# Tuning a minibinder against a PLAT domain-containing protein

The target is a PLAT domain-containing protein from the Patescibacteria group, possibly just one domain of it. Its binding site combines an exposed strand edge with neighbouring loops.

Target sequence: MAATVTIRRWTGSEDSPTKTDITSINTRANAEDAHSTGSITNSILIPAAGTNYSYWVSTRLSLDAIEGGTVDNLKWYTDGSNNFGTGVTCKGATARFYVQATGTPGTTGTQLTTEDHSSLADESTDVFEFTADSPKQVPGSTSSLGDFGDFFVYQIEIESTAASGATASETFTWKYDDSSS

The starting minibinder, 63 residues long: QQQRRRRRRRGGDDDLFEIIEIPFAPFLLKPDSDEGYTEEERERLEEIMREDRRQERRARRRR

Backbone model:
């Protein structure tokens, strides 16, 4: 029987984060530190000049069921083509532990940098450079139930040329090996 | 189970891999103006958000 793995978005205080199962539902990178299906009040403000940011999104896998074996070889990737629209980019990197996103609600998040995210493995880069053929490796493995592996953390960056409203769609992908028997 | 499929490699390998696709989530961007979204923008965004909430309720009722 295959392992049951879910994707959890972590939000809130670092001492007691909220961990939302986003495997089968949409989550948005708004200007707020909460999972939501969307909010007009906490949308990201398009800046008059320069760049505004979503609050960064921290995602991590959880092993919910397994019958022997191991889950490992974690990977994260996109389809390689940024279709969010003009003035919108997405950057991401792995992180060893959870750091709460901050910013000004309904306006902009704090930029995702190694200075402001103390466990970011490297400075974040355009997530569309990670593809199925050249994915981002995410450290971790487990044979025990619960959260496992490093985070993949991403952030939307918005420049003044962006259009108001909803961005176009993209798909982000986790891949893992499952040796359960 | 639209864009969220688990996949297995075929060919006699006992090790399996799985894929979880996070469905796209359009990000909401508001204009730099005192009035914010136009009425038409707000109505469309609220419909998108209602559909997302319906999907979330359906996902929580797994049977």
């Amino acid at each position: 029987m295959a392992a049951t793995v879910t994707i959890r978005r972590w939000t809130g205080s670092e001492d007691s984060p909220t961990k939302t199962d986003i495997t089968s539902i949409n989550t948005r990178a708004n200007a707020e530190d909460a999972h939501s299906t969307g909010s007009i009040t906490n949308s990201i403000l398009i800046p008059a000049a320069g760049t505004n940011y979503s609050y960064w999104v921290s995602t991590r896998l959880s092993l919910d069921a397994i019958e022997g074996g191991t889950v490992d070889n974690l990977k994260w990737y996109t389809d390689g083509s940024n279709n969010f629209g003009t003035g919108v980019t997405c950057k991401g990197a792995t992180a060893r532990f959870y750091v709460q996103a901050t910013g000004t609600p309904g306006t902009t998040g704090t930029q995702l940098t190694t200075e402001d995210h103390s466990s970011l493995a490297d400075e974040s880069t355009d997530v569309f450079e990670f593809t199925a053929d050249s994915p981002k490796q995410v450290p971790g493995s487990t044979s025990s139930l619960g959260d496992f592996g490093d985070f993949f953390v991403y952030q939307i960056e918005i420049e003044s040329t962006a259009a108001s409203g909803a961005t176009a769609s993209e798909t982000f992908t986790w891949k893992y090996d499952d040796s359960s028997s | 189970q639209q864009q969220r499929r688990r996949r297995r490699r075929r060919g006699g390998d006992d090790d399996l891999f799985e894929i979880i696709e996070i469905p796209f989530a359009p990000f909401l961007l508001k204009p730099d103006s005192d009035e914010g979204y136009t009425e038409e923008e707000r109505e469309r965004l609220e419909e998108i958000m209602r559909e997302d909430r319906r999907q979330e309720r359906r996902a929580r009722r797994r049977r």

At the start, a binder strand paired with the target's backbone from E170 to Y176. A binder loop then ran between the target segments around I44 and T167, and a helix lay across target I40 and N26. Nothing was measured experimentally: all structures and binding effects are computational predictions.

## Trial 1: P to H at position 23, F to R at 24, K to N at 30

Predicted affinity showed no real departure from the starting design, the first running best. H23 gained a backbone hydrogen bond to target T27, and R24 bonded to target Y154. N30, however, lost the lysine's bonds to target T41, I44, I46 and G106. Gains and losses may have cancelled, and the changes were dropped.

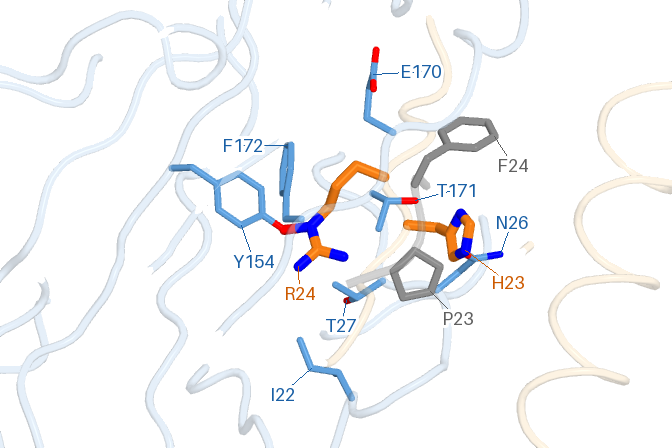
F to R at 24 and P to H at 23 near target T27, Y154 and E170, with the old binder laid onto the new pose, old side chains gray, new ones orange and target residues blue. Here and below, any dashes link polar atoms that lie close in one sampled model; the text follows the consensus of the predictions, so the two can differ.

## Trial 2: L to I at position 28, L to F at 29, I to T at 48

This variant was predicted to be a worse binder than the running best. It could not be placed reliably on the target. L29 had nestled among target I44, I46 and I158, where a rigid ring might not fit, but no single change can be blamed.

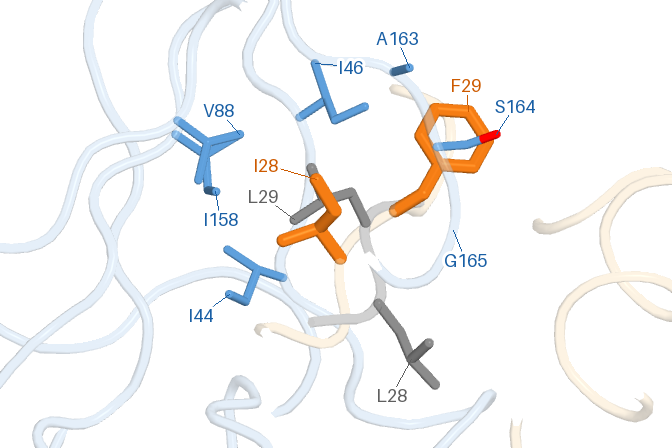
L to F at 29 and L to I at 28, with target I44, I46 and I158.

## Trial 3: L to P at position 29, K to R at 30, M to F at 49

With these changes, binding was likely to be comparable. P29 still touched target I46 and I158 but lost I44 and T167. R30 preserved the backbone bonds to target I44 and I46, while F49 added contact with target R28. None was kept.

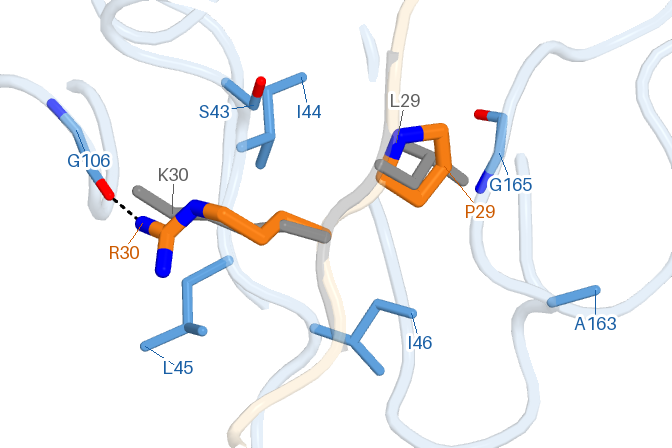
K to R at 30 and L to P at 29, with target I44, L45, I46 and G106.

## Trial 4: F to Y at position 17

The variant was predicted to bind about as tightly as the running best. Tyrosine still lay against target K175, lost contact with D177 and found no target partner for its hydroxyl. Phenylalanine stayed.

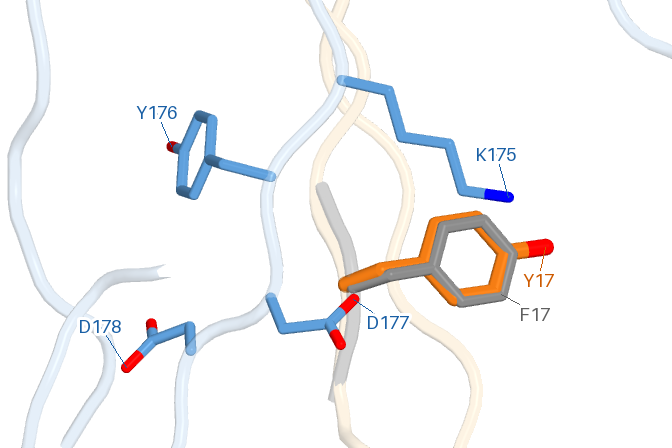
F to Y at 17, with target K175 and D177.

## Trial 5: A to P at position 25

Predicted affinity improved, making this the running best. Proline kept alanine's contacts with target N26 and R28 and added T27, while the binder's P26 reached target S169. Proline restricts the backbone, so it may have steadied the loop just where it leaves the strand.

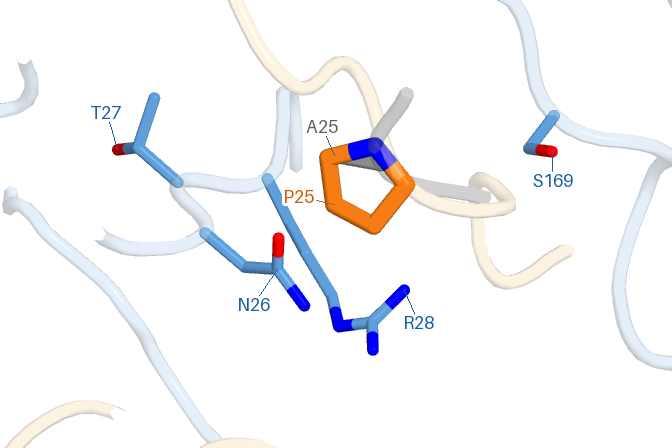
A to P at 25, with target N26, T27 and R28.

## Trial 6: L to I at position 45

This variant was modelled as matching the running best. Isoleucine held on to target I40 and G165 but lost A166, suggesting that this helix position tolerates some reshaping of its hydrophobic side chain. Leucine stayed.

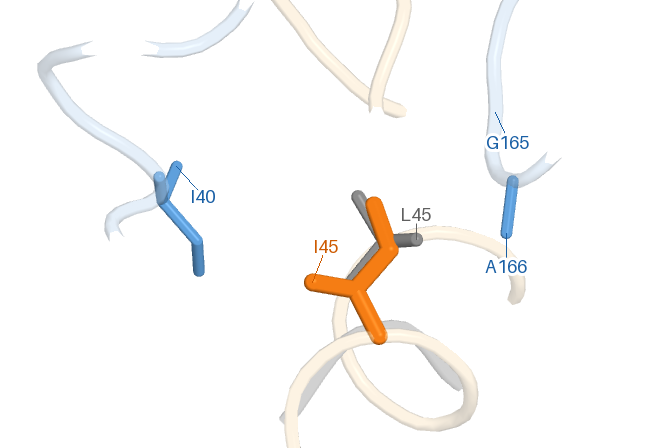
L to I at 45, with target I40, G165 and A166.

## Trial 7: P to R at position 31

With this change, binding was likely to be poorer. Arginine traded proline's contact with target S164 for one with I46 and a hydrogen bond to the A162 backbone. Elsewhere, the binder's I22, P26 and F27 lost contacts, perhaps because the loop loosened without proline.

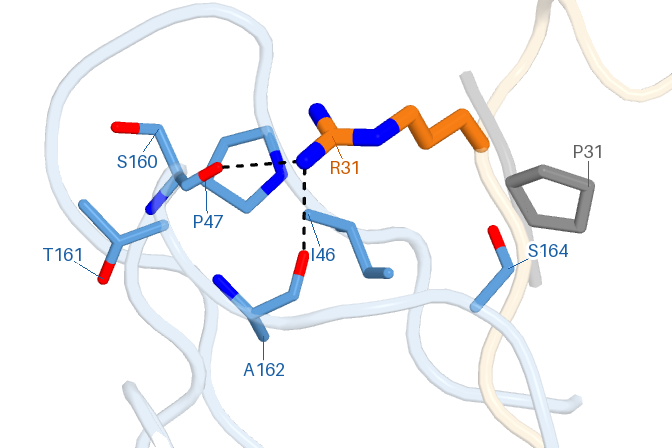
P to R at 31, with target I46, A162 and S164.

## Trial 8: L to N at position 28

The variant was predicted to bind less tightly than the running best. Asparagine kept the backbone bond to target I44 but touched S43 in place of target R28. A short polar side chain probably covers this patch less well.

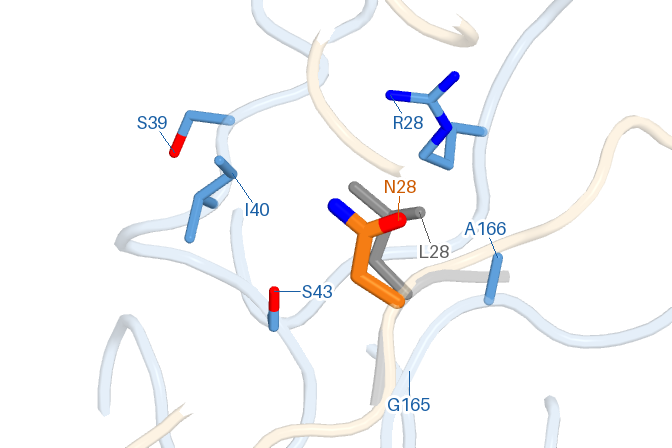
L to N at 28, with target R28 and S43.

## Trial 9: I to F at position 20, P to H at 31, D to N at 32

Predicted affinity declined sharply, and no dependable binding pose emerged. I20 had fitted against target V5, I7 and Y176, and P31 against S164, while D32 only grazed the target. Crowding at 20 or losing the proline could be responsible, but the trial cannot separate the changes.

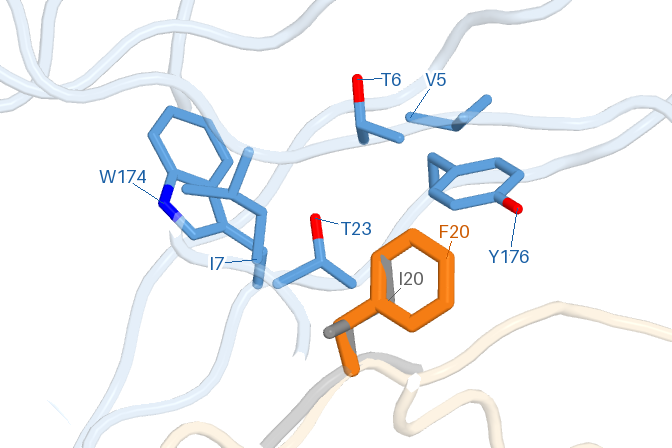
I to F at 20, with target V5, I7 and Y176.

## Trial 10: F to V at position 27

This variant was predicted to be a better binder and became the running best. Valine retained the hydrogen bonds to target T167 and contact with I156, while giving up A29 and F84. Those contacts do not explain the gain, though the smaller side chain may have relieved crowding.

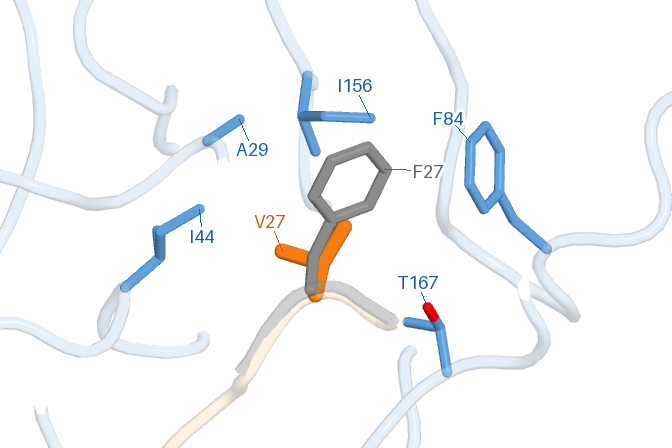
F to V at 27, with target A29, F84, I156 and T167.

## Trial 11: L to R at position 16, I to E at 19, L to F at 28

With these changes, binding was likely to be better, and all were carried forward. R16 added a hydrogen bond to the target's S180 backbone. E19 bonded to target Y77 and lay against T173 and K175, polar surroundings that should suit glutamate. F28 kept leucine's contacts with target R28 and A166 and added G38. The credit belongs to the set.

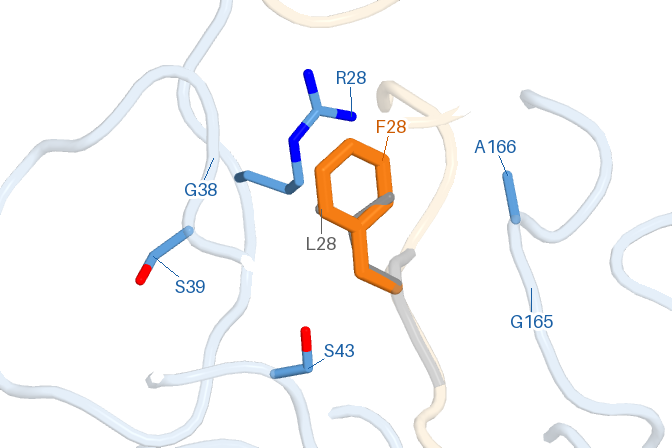
L to F at 28, with target R28, G38 and A166.

## Trial 12: R to H at position 4, E to L at 18, I to V at 22

The variant was predicted to bind about as tightly as the running best. L18 removed a negative charge near target D178, but H4 lost its hold on target T23 and S24. V22 kept only its backbone bond to target F172, losing contact with I7 and T23. These effects may have offset each other, and none was kept.

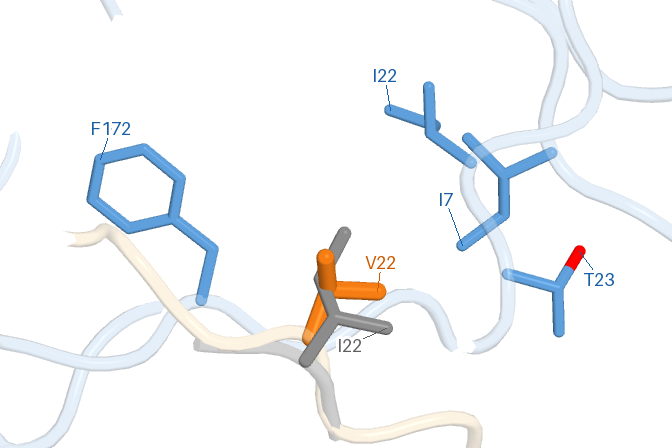
I to V at 22, with target I7, T23 and F172.

## Trial 13: P to F at position 25, P to V at 26, F to L at 28

Predicted affinity fell far below the running best. F25 reached target F84, Y154, I156 and F172, but the binder's F24 lost F84. V26 lacked proline's backbone bond to target R28, and L28 lost target G38. Removing both prolines may have rearranged the loop, though no change was isolated.

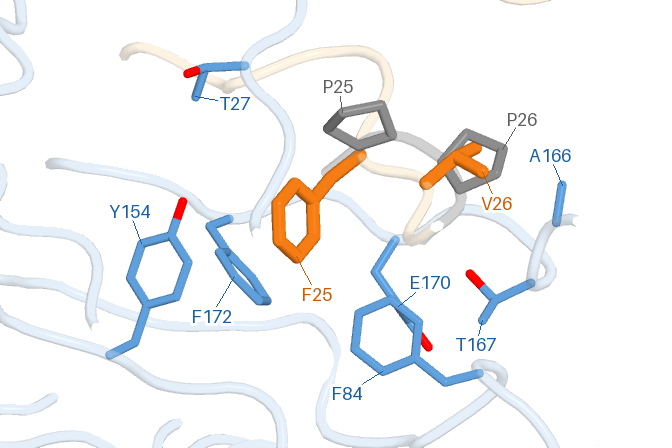
P to F at 25 and P to V at 26, with target F84, Y154, A166 and F172.

## Trial 14: E to N at position 18

This variant was modelled as equal to the running best. Asparagine removed the like charge near target D178 and added a hydrogen bond to the Y176 backbone, while the binder's R4 and R6 lost bonds. The charge was apparently no great burden, and glutamate stayed.

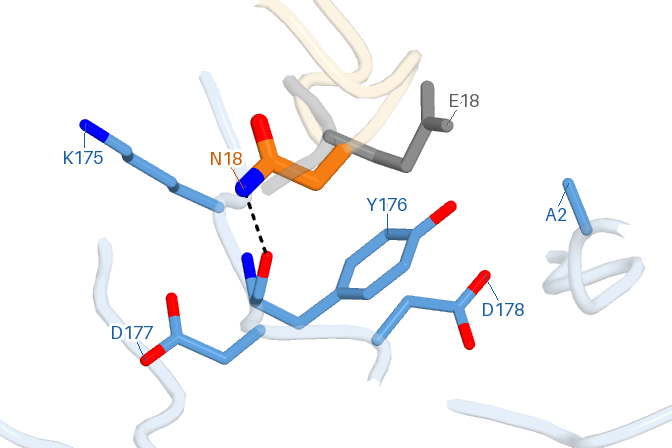
E to N at 18, with target Y176 and D178.

## Trial 15: F to V at position 28

With this change, binding was likely to be poorer. Valine kept the backbone bond to target I44 but exchanged target R28, G38 and A166 for S43. Asparagine had behaved similarly, suggesting that reach matters here and hydrophobicity alone is insufficient.

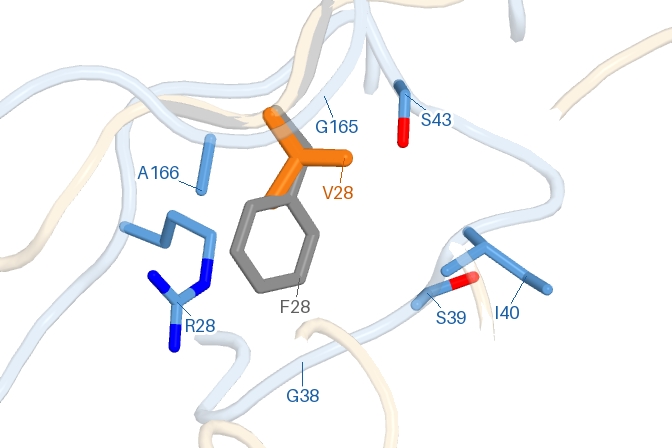
F to V at 28, with target R28, G38, S43 and A166.

## Trial 16: D to H at position 52

The variant was predicted to bind about as tightly as the running best. Histidine replaced the salt bridge to target R28 with a hydrogen bond and still touched N26 and T37, though it lost the bond to N26. The charge seemed dispensable, but aspartate stayed.

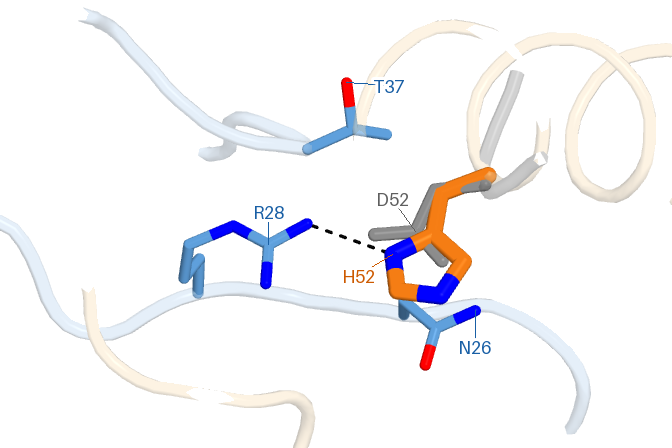
D to H at 52, with target N26, R28 and T37.

## Trial 17: E to T at position 41

Predicted affinity was essentially unchanged. Threonine lost glutamate's hydrogen bond to target S164 and only brushed G165, so that bond probably contributed little. The change was not kept.

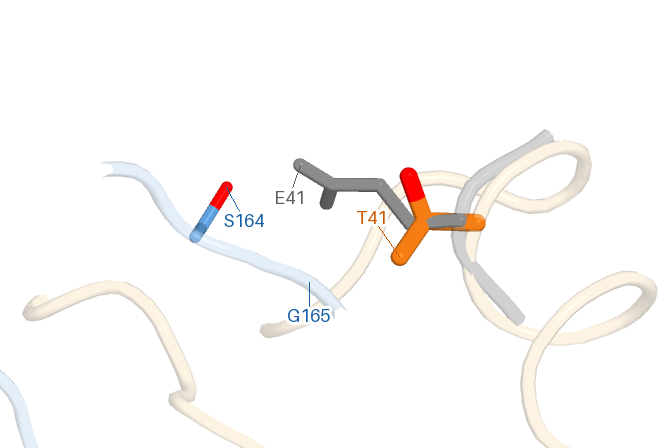
E to T at 41, with target S164 and G165.

## The overall best design

The design from trial 11 was the overall best, with a confidently modelled interface and far better predicted binding than the start. It carried L to R at 16, I to E at 19, A to P at 25, F to V at 27 and L to F at 28.

Its sequence: QQQRRRRRRRGGDDDRFEEIEIPFPPVFLKPDSDEGYTEEERERLEEIMREDRRQERRARRRR

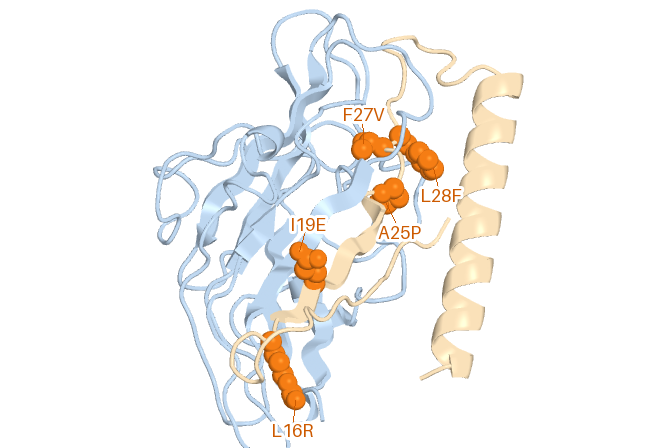
The whole final complex, with the target pale blue, the binder pale orange and side chains that differ from the start as orange spheres.

## What this target wants

The predictions favor a strand paired with the target's edge through binder positions 18, 20, 22 and 24. In the best design, I20 and I22 met target I7, and F24 sat among target F84, Y154 and F172. R16 and E19 added polar contacts, though neither was tested alone.

The clearest predicted preferences lie in the binder's loop: proline at 25 and 31, valine over phenylalanine at 27, and a large hydrophobic side chain at 28 that reaches target R28. L29 supplied hydrophobic contact and K30 backbone bonds, although proline and arginine were tolerated there in a combined change. The helix covered target I40 and accepted the individual changes tried at 41, 45 and 52.

The predictions argue against short side chains at 28 and against replacing the loop's prolines. Phenylalanine at 20 or 29 also deserves caution, though each appeared only alongside other changes.